Target, a PhoU domain-containing protein: MFDLFKSLLRRGAGADAGLLFTARAQIIDTLGQAQEVLAEAVAAIASGQPGEGLEQRARSADKASNKAERELRKILVEHLAFSQTDGPACLVMMSVGKDVERLVDECRNLADLAVALGADPLGKHRQDLAPLAQEVHDLLARTCKAFADNDEAEALSLVESEKPFIARCHELGDRIIADEGLGVRPAVLLSRSIHVLHRLRAHLANIASTVVFPVHRIDFAKRSYIEDARKELGIDP

Starting design, a 70-residue minibinder: MTRKQQLFKEMQPLGIEAYKIYKALRAARRRNRRSGKPSRKDRREERRLLRAYRRVSAALNAVAKEYADQ

Here is the predicted structure of the unmutated complex.
């Protein structure tokens, strides 16, 4: 199994573990902020009762994540000035930083949609949407922990489970299309919410892939890459 | 838990500490640059933070060396 931290740290005097772990800790901090916003948005979707100030808190988190990504880039540029042999690690951290920023942006989008949906009568569609949203929140928590712990087996599980989740998103979308009694406004808001959950799930898989795949395979959850990783971890198909 | 997993868990709190000091150091450097003529107290605080960062980074590097050998 590719272990980015092991290969980087073995390269010797050019590596500065302090800067790399500093960048890593900033990513983890931003993921925690995403968890807070997503939890509120998910609760609002389930209850139909968005908390006061949810949109403002989500926008503040989004702005903070943009600033955090710029600071991450400065940390990584500083590191590369001392060691060009750490290029692959810096590329991975850049990729993670971008996915995390996108994740926070989508949490803001979901918060805006939760407010727009409000208490609207959605019937069984709210019963379908709310558990899917809760599952993404649970997956974000698992992704944070897998990244923080460098947990390769958990990260691989998170990559593997993306396709089944996407299939459920499509199934839900098809049910919305088939519901001829659904008004235009709720149909659009539900469809956009499902799409945001789909994008959130994709970003989580990309972040998890940086724990288990070599740099040229991150963000690309191909079946052959997953099978190679399973063999290297000793996990039966 | 494997030795590699144990060592990684040892590095985590050091990494969090390095991050906190780095943020404070960046803030202190920003203030001092904006000032143009920072006080002796302000320059001393920046140097203290830099020394603290270097100490935590050195401790982290020591654990990282053993991690890399696993």
């Amino acid at each position: 199994m590719f272990d980015l931290f092991k290969s980087l740290l073995r390269r010797g005097a050019g590596a500065d573990a302090g800067l790399l772990f500093t960048a890593r800790a900033q990513i983890i901090d931003t993921l925690g902020q995403a968890q807070e916003v997503l939890a509120e948005a998910v609760a609002a979707i389930a209850s139909g009762q968005p908390g006061e100030g949810l949109e403002q808190r989500a926008r503040s988190a989004d702005k903070a994540s943009n600033k955090a990504e710029r600071e991450l880039r400065k940390i990584l540029v500083e590191h590369l000035a001392f060691s060009q042999t750490d290029g692959p690690a810096c590329l991975v951290m850049m990729s993670v930083g971008k996915d995390v920023e996108r994740l926070v942006d989508e949490c803001r989008n979901l918060a805006d949609l939760a407010v727009a949906l409000g208490a609207d009568p959605l019937g069984k569609h709210r019963q379908d949407l709310a558990p899917l949203a809760q599952e993404v929140h649970d997956l974000l928590a698992r992704t944070c922990k897998a990244f923080a712990d460098n947990d390769e087996a958990e990260a691989l599980s998170l990559v593997e489970s993306e396709k089944p989740f996407i299939a459920r998103c499509h199934e839900l979308g098809d049910r919305i299309i088939a519901d001829e009694g659904l008004g235009v406004r709720p149909a659009v808001l539900l469809s956009r919410s499902i799409h945001v959950l789909h994008r959130l799930r994709a970003h989580l898989a990309n972040i998890a892939s940086t724990v288990v795949f070599p740099v040229h395979r991150i963000d690309f959850a191909k079946r052959s890459y997953i099978e190679d990783a399973r063999k290297e971890l000793g996990i039966d198909p | 838990m494997t030795r590699k997993q144990q060592l990684f868990k040892e590095m985590q709190p050091l990494g969090i500490e390095a991050y906190k000091i780095y943020k404070a150091l960046r803030a202190a450097r920003r203030r001092n640059r904006r000032s143009g003529k920072p006080s002796r107290k302000d320059r001393r605080e920046e140097r203290r933070l830099l020394r603290a960062y270097r100490r935590v980074s050195a401790a982290l590097n020591a654990v990282a060396k053993e991690y890399a050998d696993q």

The site on the target was mostly helical. It combined hydrophobic side chains, including Phe5, Leu9, Leu19 and Phe21, with small residues such as Ala17, Gly18 and Ala25, and charged ones such as Asp3, Asp16, Lys74 and Glu78. The binder had two main helices, and its starting sequence could not be placed on the target with confidence. All structures and binding outcomes described here were computed, not measured.

## Variant 1: Tyr53Leu

The replacement Tyr53Leu, in the binder's second helix, was predicted to be damaging. It exchanged an aromatic ring and its hydroxyl for a smaller aliphatic side chain. Neither version had a reliable position on the target, so contacts could not explain the decline. The starting sequence remained the working design.

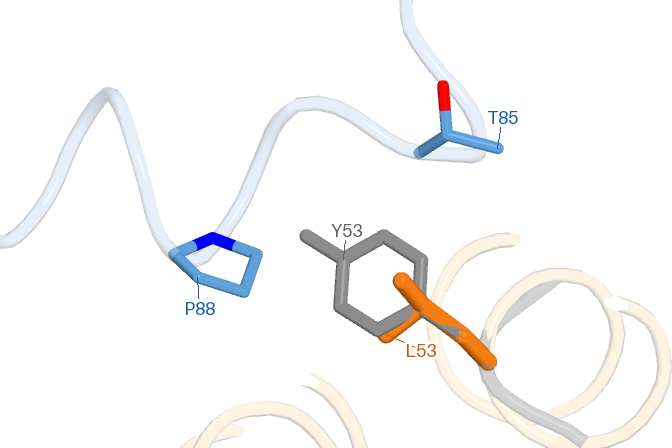
Tyr53Leu, with the old binder laid onto the new pose, the old side chain in gray, the new one in orange and target residues Thr85 and Pro88 in blue. In every panel, a dashed line is a polar contact in that particular model; a bond that most other predictions lack is treated as absent in the text.

## Variant 2: Phe8Trp

In the first helix, Phe8Trp was predicted to be tolerated, with no real gain or loss. The larger aromatic side chain left the binder's placement as uncertain as before, and the replacement was set aside.

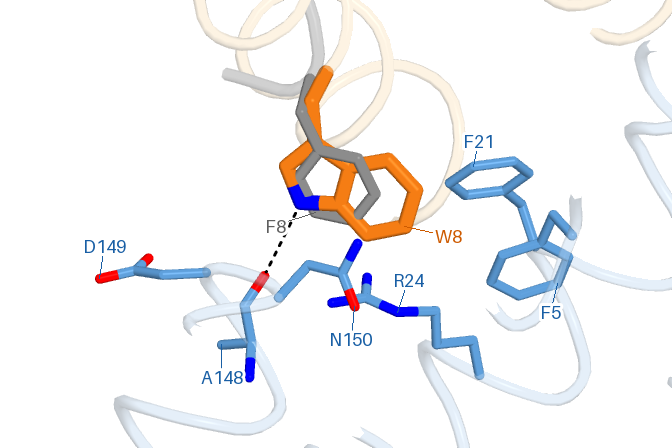
Phe8Trp with target residues Phe5, Phe21, Arg24, Ala148, Asp149 and Asn150.

## Variant 3: Tyr19Leu

With Tyr19Leu, also in the first helix, the modelled interaction got much stronger. The binder now took up a well-defined position, with its new leucine resting against the target's Thr22, Ala25 and Gln26. A compact hydrophobic side chain may have suited this stretch of helix better than the longer tyrosine, letting the surrounding surfaces fit together. This variant became the working design.

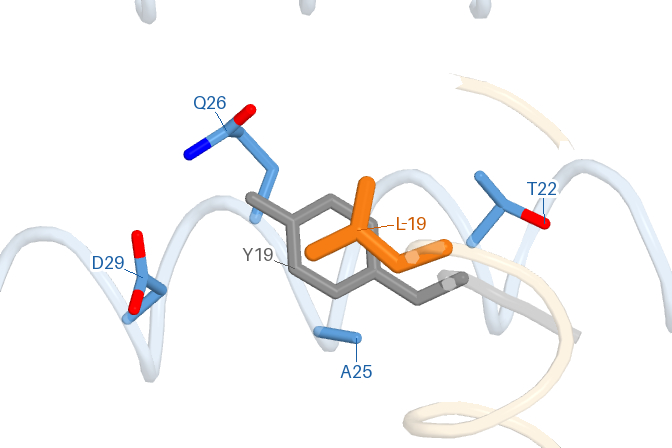
Tyr19Leu beside target residues Thr22, Ala25, Gln26 and Asp29.

## Variant 4: Lys4Phe

Lys4Phe, near the start of the first helix, made the design far less likely to bind, by the model. The lysine had formed a salt bridge with the target's Asp3, which an uncharged ring cannot do. The binder no longer docked convincingly, suggesting that this charge pair helped locate it, and Lys4 stayed.

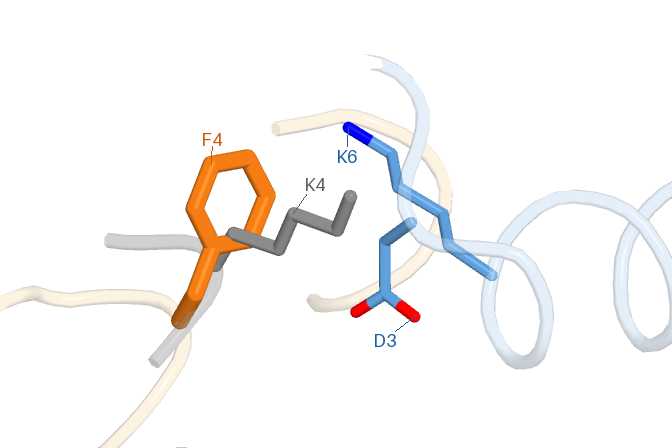
Lys4Phe near the target's Asp3 and Lys6.

## Variant 5: Asn61Glu/Ala64Gly

The second-helix pair Asn61Glu/Ala64Gly was predicted to be highly damaging. The binder's Asn61 had made a hydrogen bond to the backbone of target Ala17, while its Ala64 had sat against target Leu9. After the change, the placement became unreliable.

A charged glutamate side chain cannot donate a hydrogen bond as asparagine does, and glycine both removes a methyl group and tends to loosen a helix. Either could have been responsible, and neither was kept.

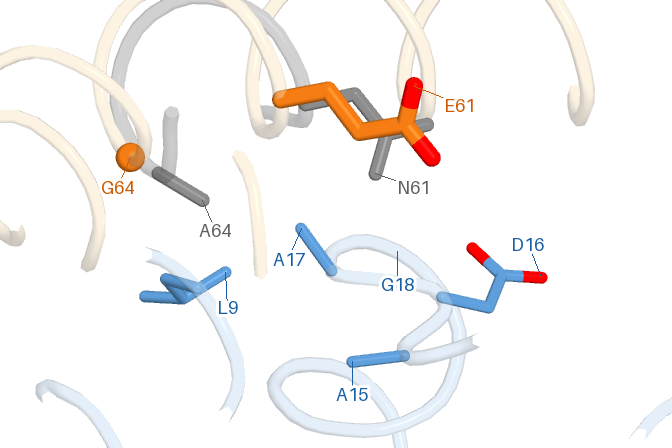
Asn61Glu/Ala64Gly with target residues Leu9, Ala15, Asp16, Ala17 and Gly18.

## Variant 6: Phe8Val

The modelled interaction got much weaker with Phe8Val. In the working design, the binder's Phe8 nestled among the target's Phe5, Phe21, Arg24, Asp149 and Asn150. With valine there, no dependable arrangement emerged. The short, branched side chain probably could not span a pocket assembled from such distant parts of the target's sequence, and the variant was dropped.

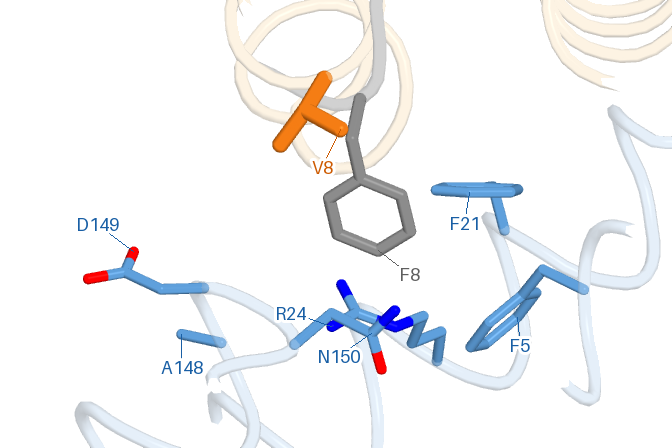
Phe8Val, with the variant laid onto the earlier design's pose, among target residues Phe5, Phe21, Arg24 and Ala148 to Asn150.

## Variant 7: Tyr22His/Ala68Leu

Tyr22His/Ala68Leu changed both helices and was predicted to be severely damaging. The binder's Tyr22 had lain against target Leu19, Thr22 and Ile75 and hydrogen-bonded to Glu78, while its Ala68 had touched target Leu9 and Arg10. The variant had no settled position and was discarded. Histidine may have lacked tyrosine's reach, or leucine may have crowded a spot sized for alanine, but the two effects were not separated.

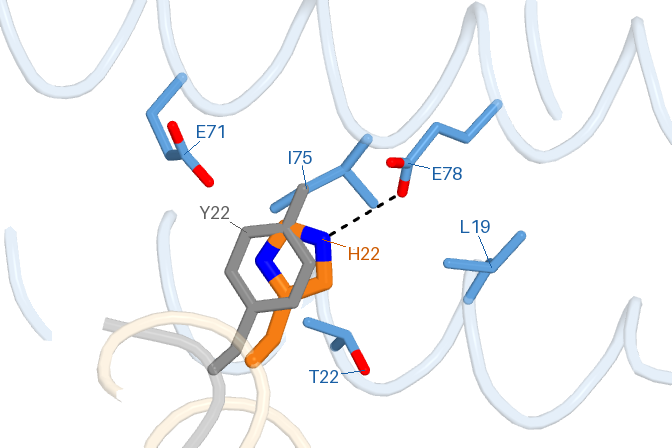
Tyr22His with the target's Leu19, Thr22, Glu71, Ile75 and Glu78.

## Variant 8: Arg26Trp

By the model, Arg26Trp in the first helix left the design much less likely to bind. Arginine had formed a salt bridge with target Glu71 while lying against the similarly charged Lys74. Tryptophan kept the Lys74 contact without the repulsion, but gave up the bridge.

Elsewhere, binder Leu60 gained contact with target Ala17, while hydrogen bonds from binder Tyr53 to the target's Gly18 backbone and from the binder's Gln70 backbone to target Lys6 disappeared. The polar losses apparently outweighed the gains, and Arg26 was retained.

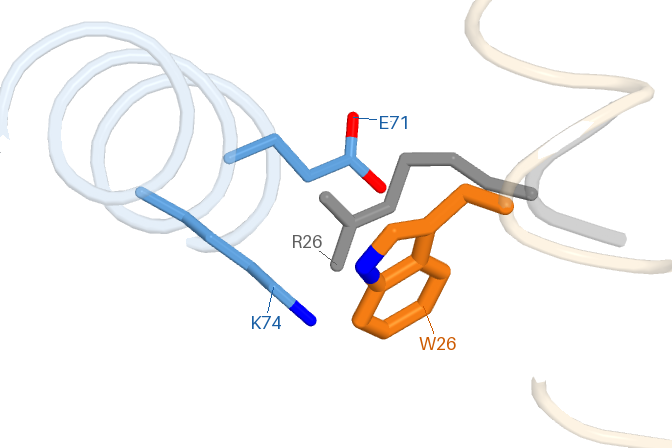
Arg26Trp next to target residues Glu71 and Lys74.

## Variant 9: Ser57Arg

Ser57Arg, in the second helix, weakened the modelled interaction. Serine's hydrogen bond to target Asp16 became a salt bridge, the arginine reached target Gly18 and Leu19, and binder Leu60 picked up target Ala17.

However, binder Tyr22 lost contact with target Thr22, and binder Tyr53 lost its hydrogen bonds to that threonine and to the Gly18 backbone. The long side chain seemed to make its own contacts at the tyrosines' expense, so the working design kept serine.

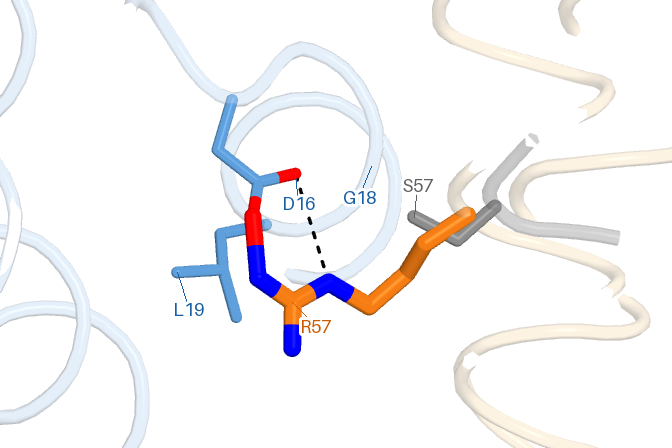
Ser57Arg with the target's Asp16, Gly18 and Leu19.

## Variant 10: Phe8Trp/Leu60Ile

Phe8Trp/Leu60Ile was predicted to be advantageous. Tryptophan preserved the contacts with target Phe5, Phe21, Arg24, Asp149 and Asn150 and added a hydrogen bond to the backbone of Ala148, something its ring NH allows. In the second helix, leucine had touched only target Phe21, whereas isoleucine also met Ala17 and Gly18. Binder Tyr67 lost its contact with target Phe5.

Both replacements could have contributed. Phe8Trp alone had made little difference earlier, but in a binder with no defined position, so that result did not settle the credit. The pair entered the working design alongside Tyr19Leu.

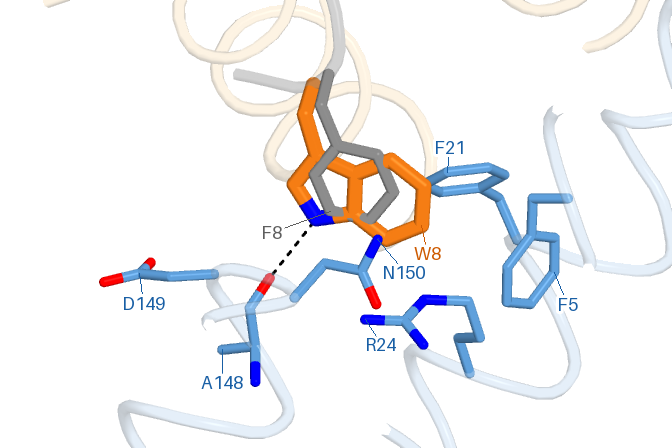
Phe8Trp among target residues Phe5, Phe21, Arg24, Ala148, Asp149 and Asn150.

## Variant 11: Tyr53Trp/Tyr67Asp

With Tyr53Trp/Tyr67Asp in the second helix, the modelled interaction became far weaker. Tryptophan kept contact with target Leu19 and added Gly18, but lost tyrosine's hydrogen bond to Thr22. Aspartate touched only target Leu9, giving up Tyr67's packing against Asp3 and Lys6 and its hydrogen bond to Asp3.

Binder Ala68 also parted from target Leu9, though binder Lys4 no longer sat near the like charge of target Lys6. Losing either tyrosine's combination of ring and hydroxyl could have explained the result, and both were kept.

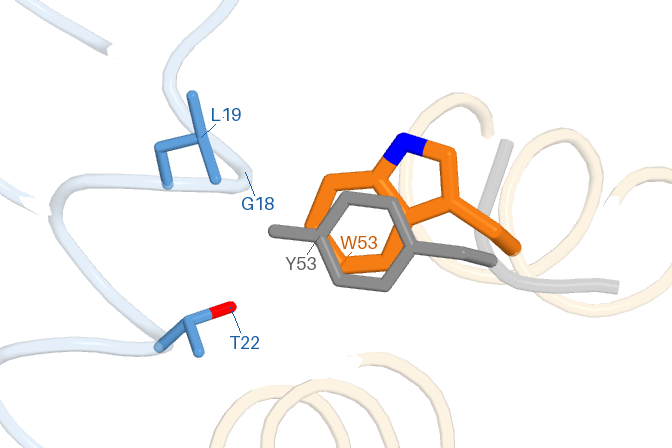
Tyr53Trp beside target residues Gly18, Leu19 and Thr22.

## Variant 12: Met11Arg

Met11Arg, in the first helix, was predicted to be very damaging. Methionine had rested on the target's Phe21, and with arginine the binder could no longer be placed reliably. Burying a charge beside this aromatic patch was probably costly, and the replacement was not adopted.

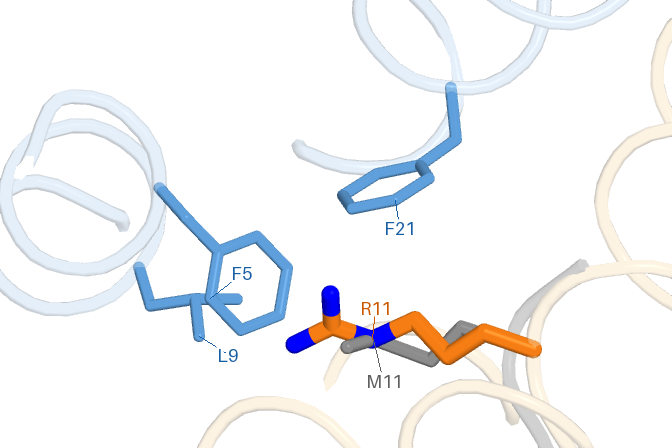
Met11Arg with the target's Phe5, Leu9 and Phe21.

## Variant 13: Ala18Ile/Leu19Tyr

The neighbouring replacements Ala18Ile/Leu19Tyr made binding much less likely, by the model. Alanine had only grazed target Thr22, whereas isoleucine met Gly18. The restored tyrosine touched the same target residues as leucine: Thr22, Ala25 and Gln26.

Farther away, binder Lys4 gained packing with target Asp3 and moved clear of Lys6, and binder Trp8 gained a hydrogen bond to the target's Asp149 backbone. But binder Arg26 lost the salt bridge it now made with target Glu78, and binder Tyr53 came off target Leu19. Extra bulk may have shifted the binder, consistent with the earlier preference for leucine, although isoleucine's share was unknown. The working design was unchanged.

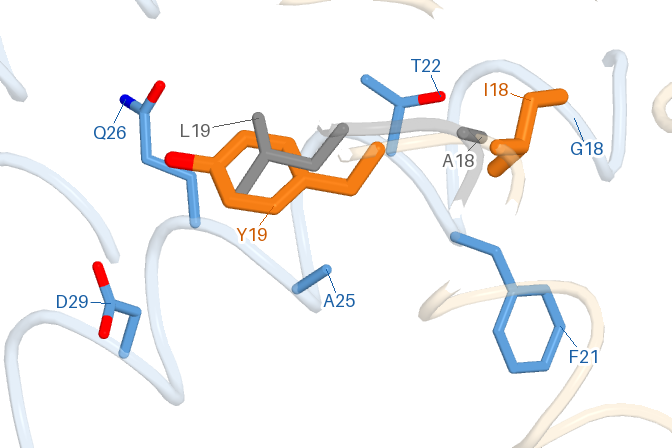
Ala18Ile/Leu19Tyr with target residues Gly18, Phe21, Thr22, Ala25, Gln26 and Asp29.

## Variant 14: Ile16Ala

Ile16Ala was predicted to be tolerated. Both side chains merely brushed target Ala25, suggesting that this first-helix position contributed little. Binder Gln12 gained contact with target Ala148, while binder Tyr53 lost contact with target Leu19. With no net benefit, the variant was not carried forward.

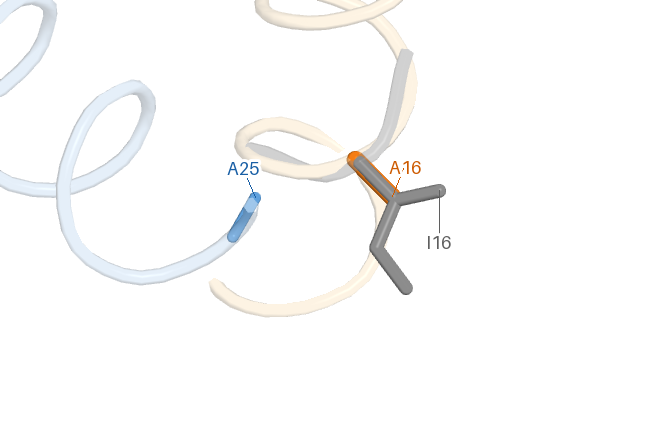
Ile16Ala near the target's Ala25.

## Variant 15: Arg55Lys

The modelled interaction was essentially unchanged by Arg55Lys. Neither residue made a consistent contact with the target from this second-helix position, and the exchange preserved the positive charge. Arginine stayed in place.

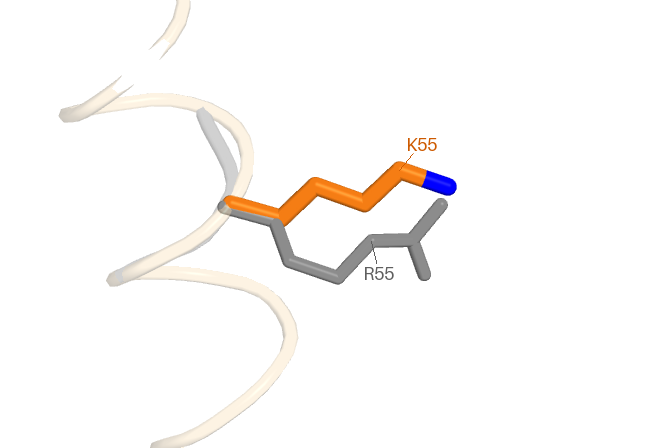
Arg55Lys, with no target residue close enough to be drawn.

## Variant 16: Met11Phe/Ile16Val

Met11Phe/Ile16Val left the design about as likely to bind, by the model. Phenylalanine reached target Phe5 as well as Phe21, while valine, like isoleucine, only skimmed Ala25. Binder Gln12 gained packing with target Ala148 and a hydrogen bond to Asp149, and binder Lys4 drew away from target Lys6.

In exchange, binder Trp8 lost its hydrogen bond to the target's Ala148 backbone, and binder Ala64 lost contact with target Leu9. These changes appeared to cancel, and the pair was not kept.

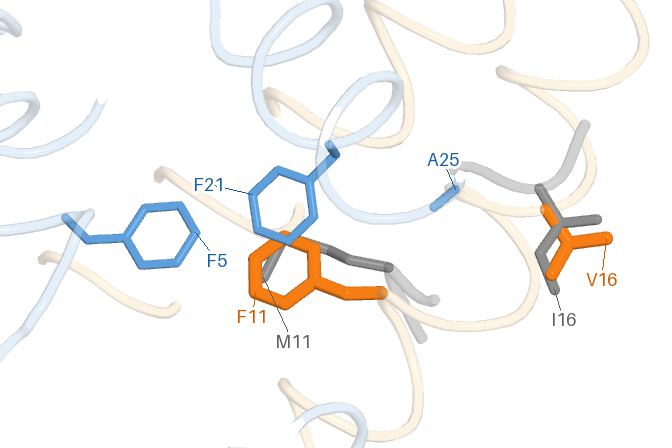
Met11Phe/Ile16Val with target residues Phe5, Phe21 and Ala25.

## Variant 17: Tyr22His/Ile60Ala

Tyr22His/Ile60Ala sharply weakened the modelled interaction. The binder's Tyr22 had packed against target Thr22, Ile75 and Glu78, hydrogen-bonding to the glutamate, and its Ile60 had covered target Ala17, Gly18 and Phe21. Shrinking both left the placement uncertain, plausibly through lost packing, and the variant was rejected. Histidine at position 22 had now appeared in two poor variants, but never alone.

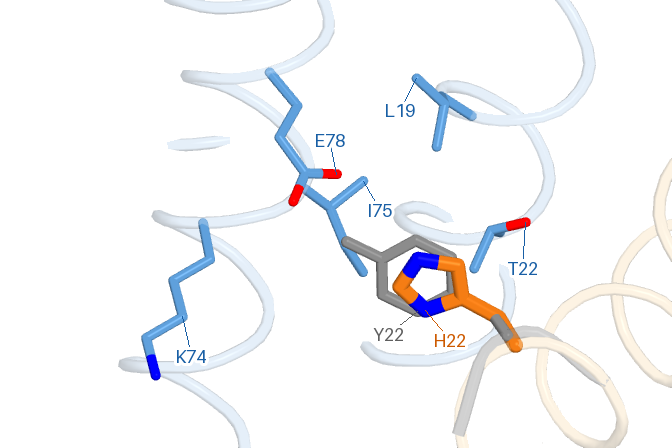
Tyr22His with the target's Leu19, Thr22, Lys74, Ile75 and Glu78.

## Variant 18: Lys23Arg

In the first helix, Lys23Arg was predicted to be tolerated, without improving the design. Lysine had made only glancing contact with target Gln26 and Asp29, whereas arginine formed salt bridges with Asp29 and Glu71 and lay against the latter. The contacts did not explain the absence of a gain. The working design kept lysine.

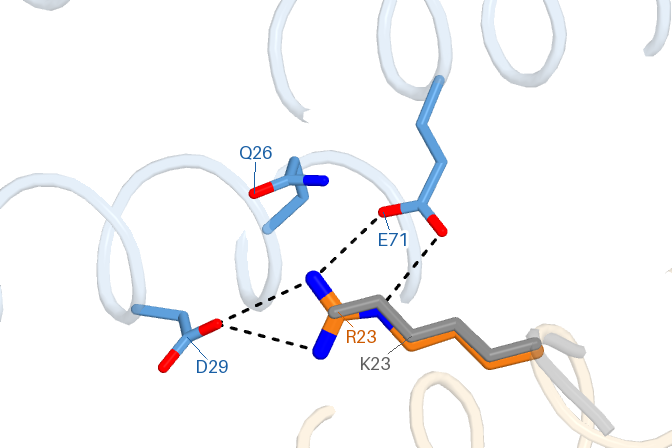
Lys23Arg beside target residues Gln26, Asp29 and Glu71.

## The final design

The best design overall was variant 10, carrying Phe8Trp/Tyr19Leu/Leu60Ile. Its interface was predicted with confidence, and by the model it was far more likely to bind than the starting design.

Final sequence: MTRKQQLWKEMQPLGIEALKIYKALRAARRRNRRSGKPSRKDRREERRLLRAYRRVSAAINAVAKEYADQ

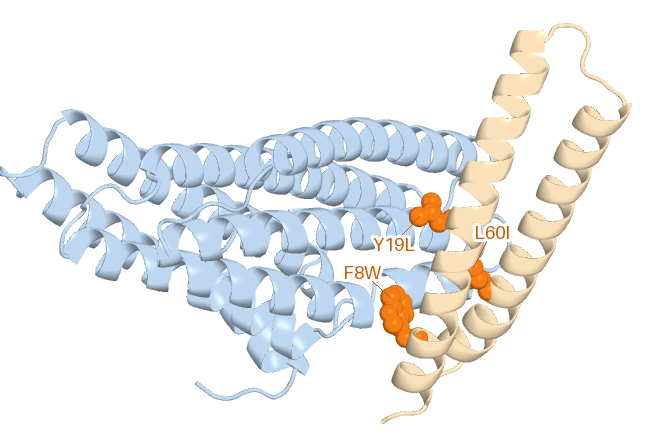
The whole final complex, with the target in pale blue, the binder in pale orange and the side chains changed by Phe8Trp/Tyr19Leu/Leu60Ile as orange spheres.

## What this target wants from a binder

The predictions favored a hydrophobic centre around the target's Phe21. The binder supplied it with a large aromatic at position 8, an uncharged residue such as methionine or phenylalanine at 11, and a branched aliphatic at 60, with Trp8 and Ile60 the best pairing tried. Leucine at binder position 19, facing target Thr22, Ala25 and Gln26, gave the clearest single gain.

Around that centre, the preferred binder kept Tyr22, Tyr53 and Tyr67 for combined packing and hydrogen bonding, and small alanines at 64 and 68 against target Leu9, though the evidence for these came mostly from paired replacements. Its Lys4 and Arg26 offered positive charges to acidic target residues, while its Ser57 and Asn61 hydrogen-bonded to the target's Asp16 to Gly18 stretch.

The predictions argued against a small side chain at binder position 8, a positive charge at 11, extra bulk around 18 and 19 or at 57, and aromatics in place of the charges at 4 and 26. The replacements tried at 16, 23 and 55 mattered little. New contacts alone were not enough, and the model tended to favor those that left the surrounding hydrogen bonds and salt bridges largely intact.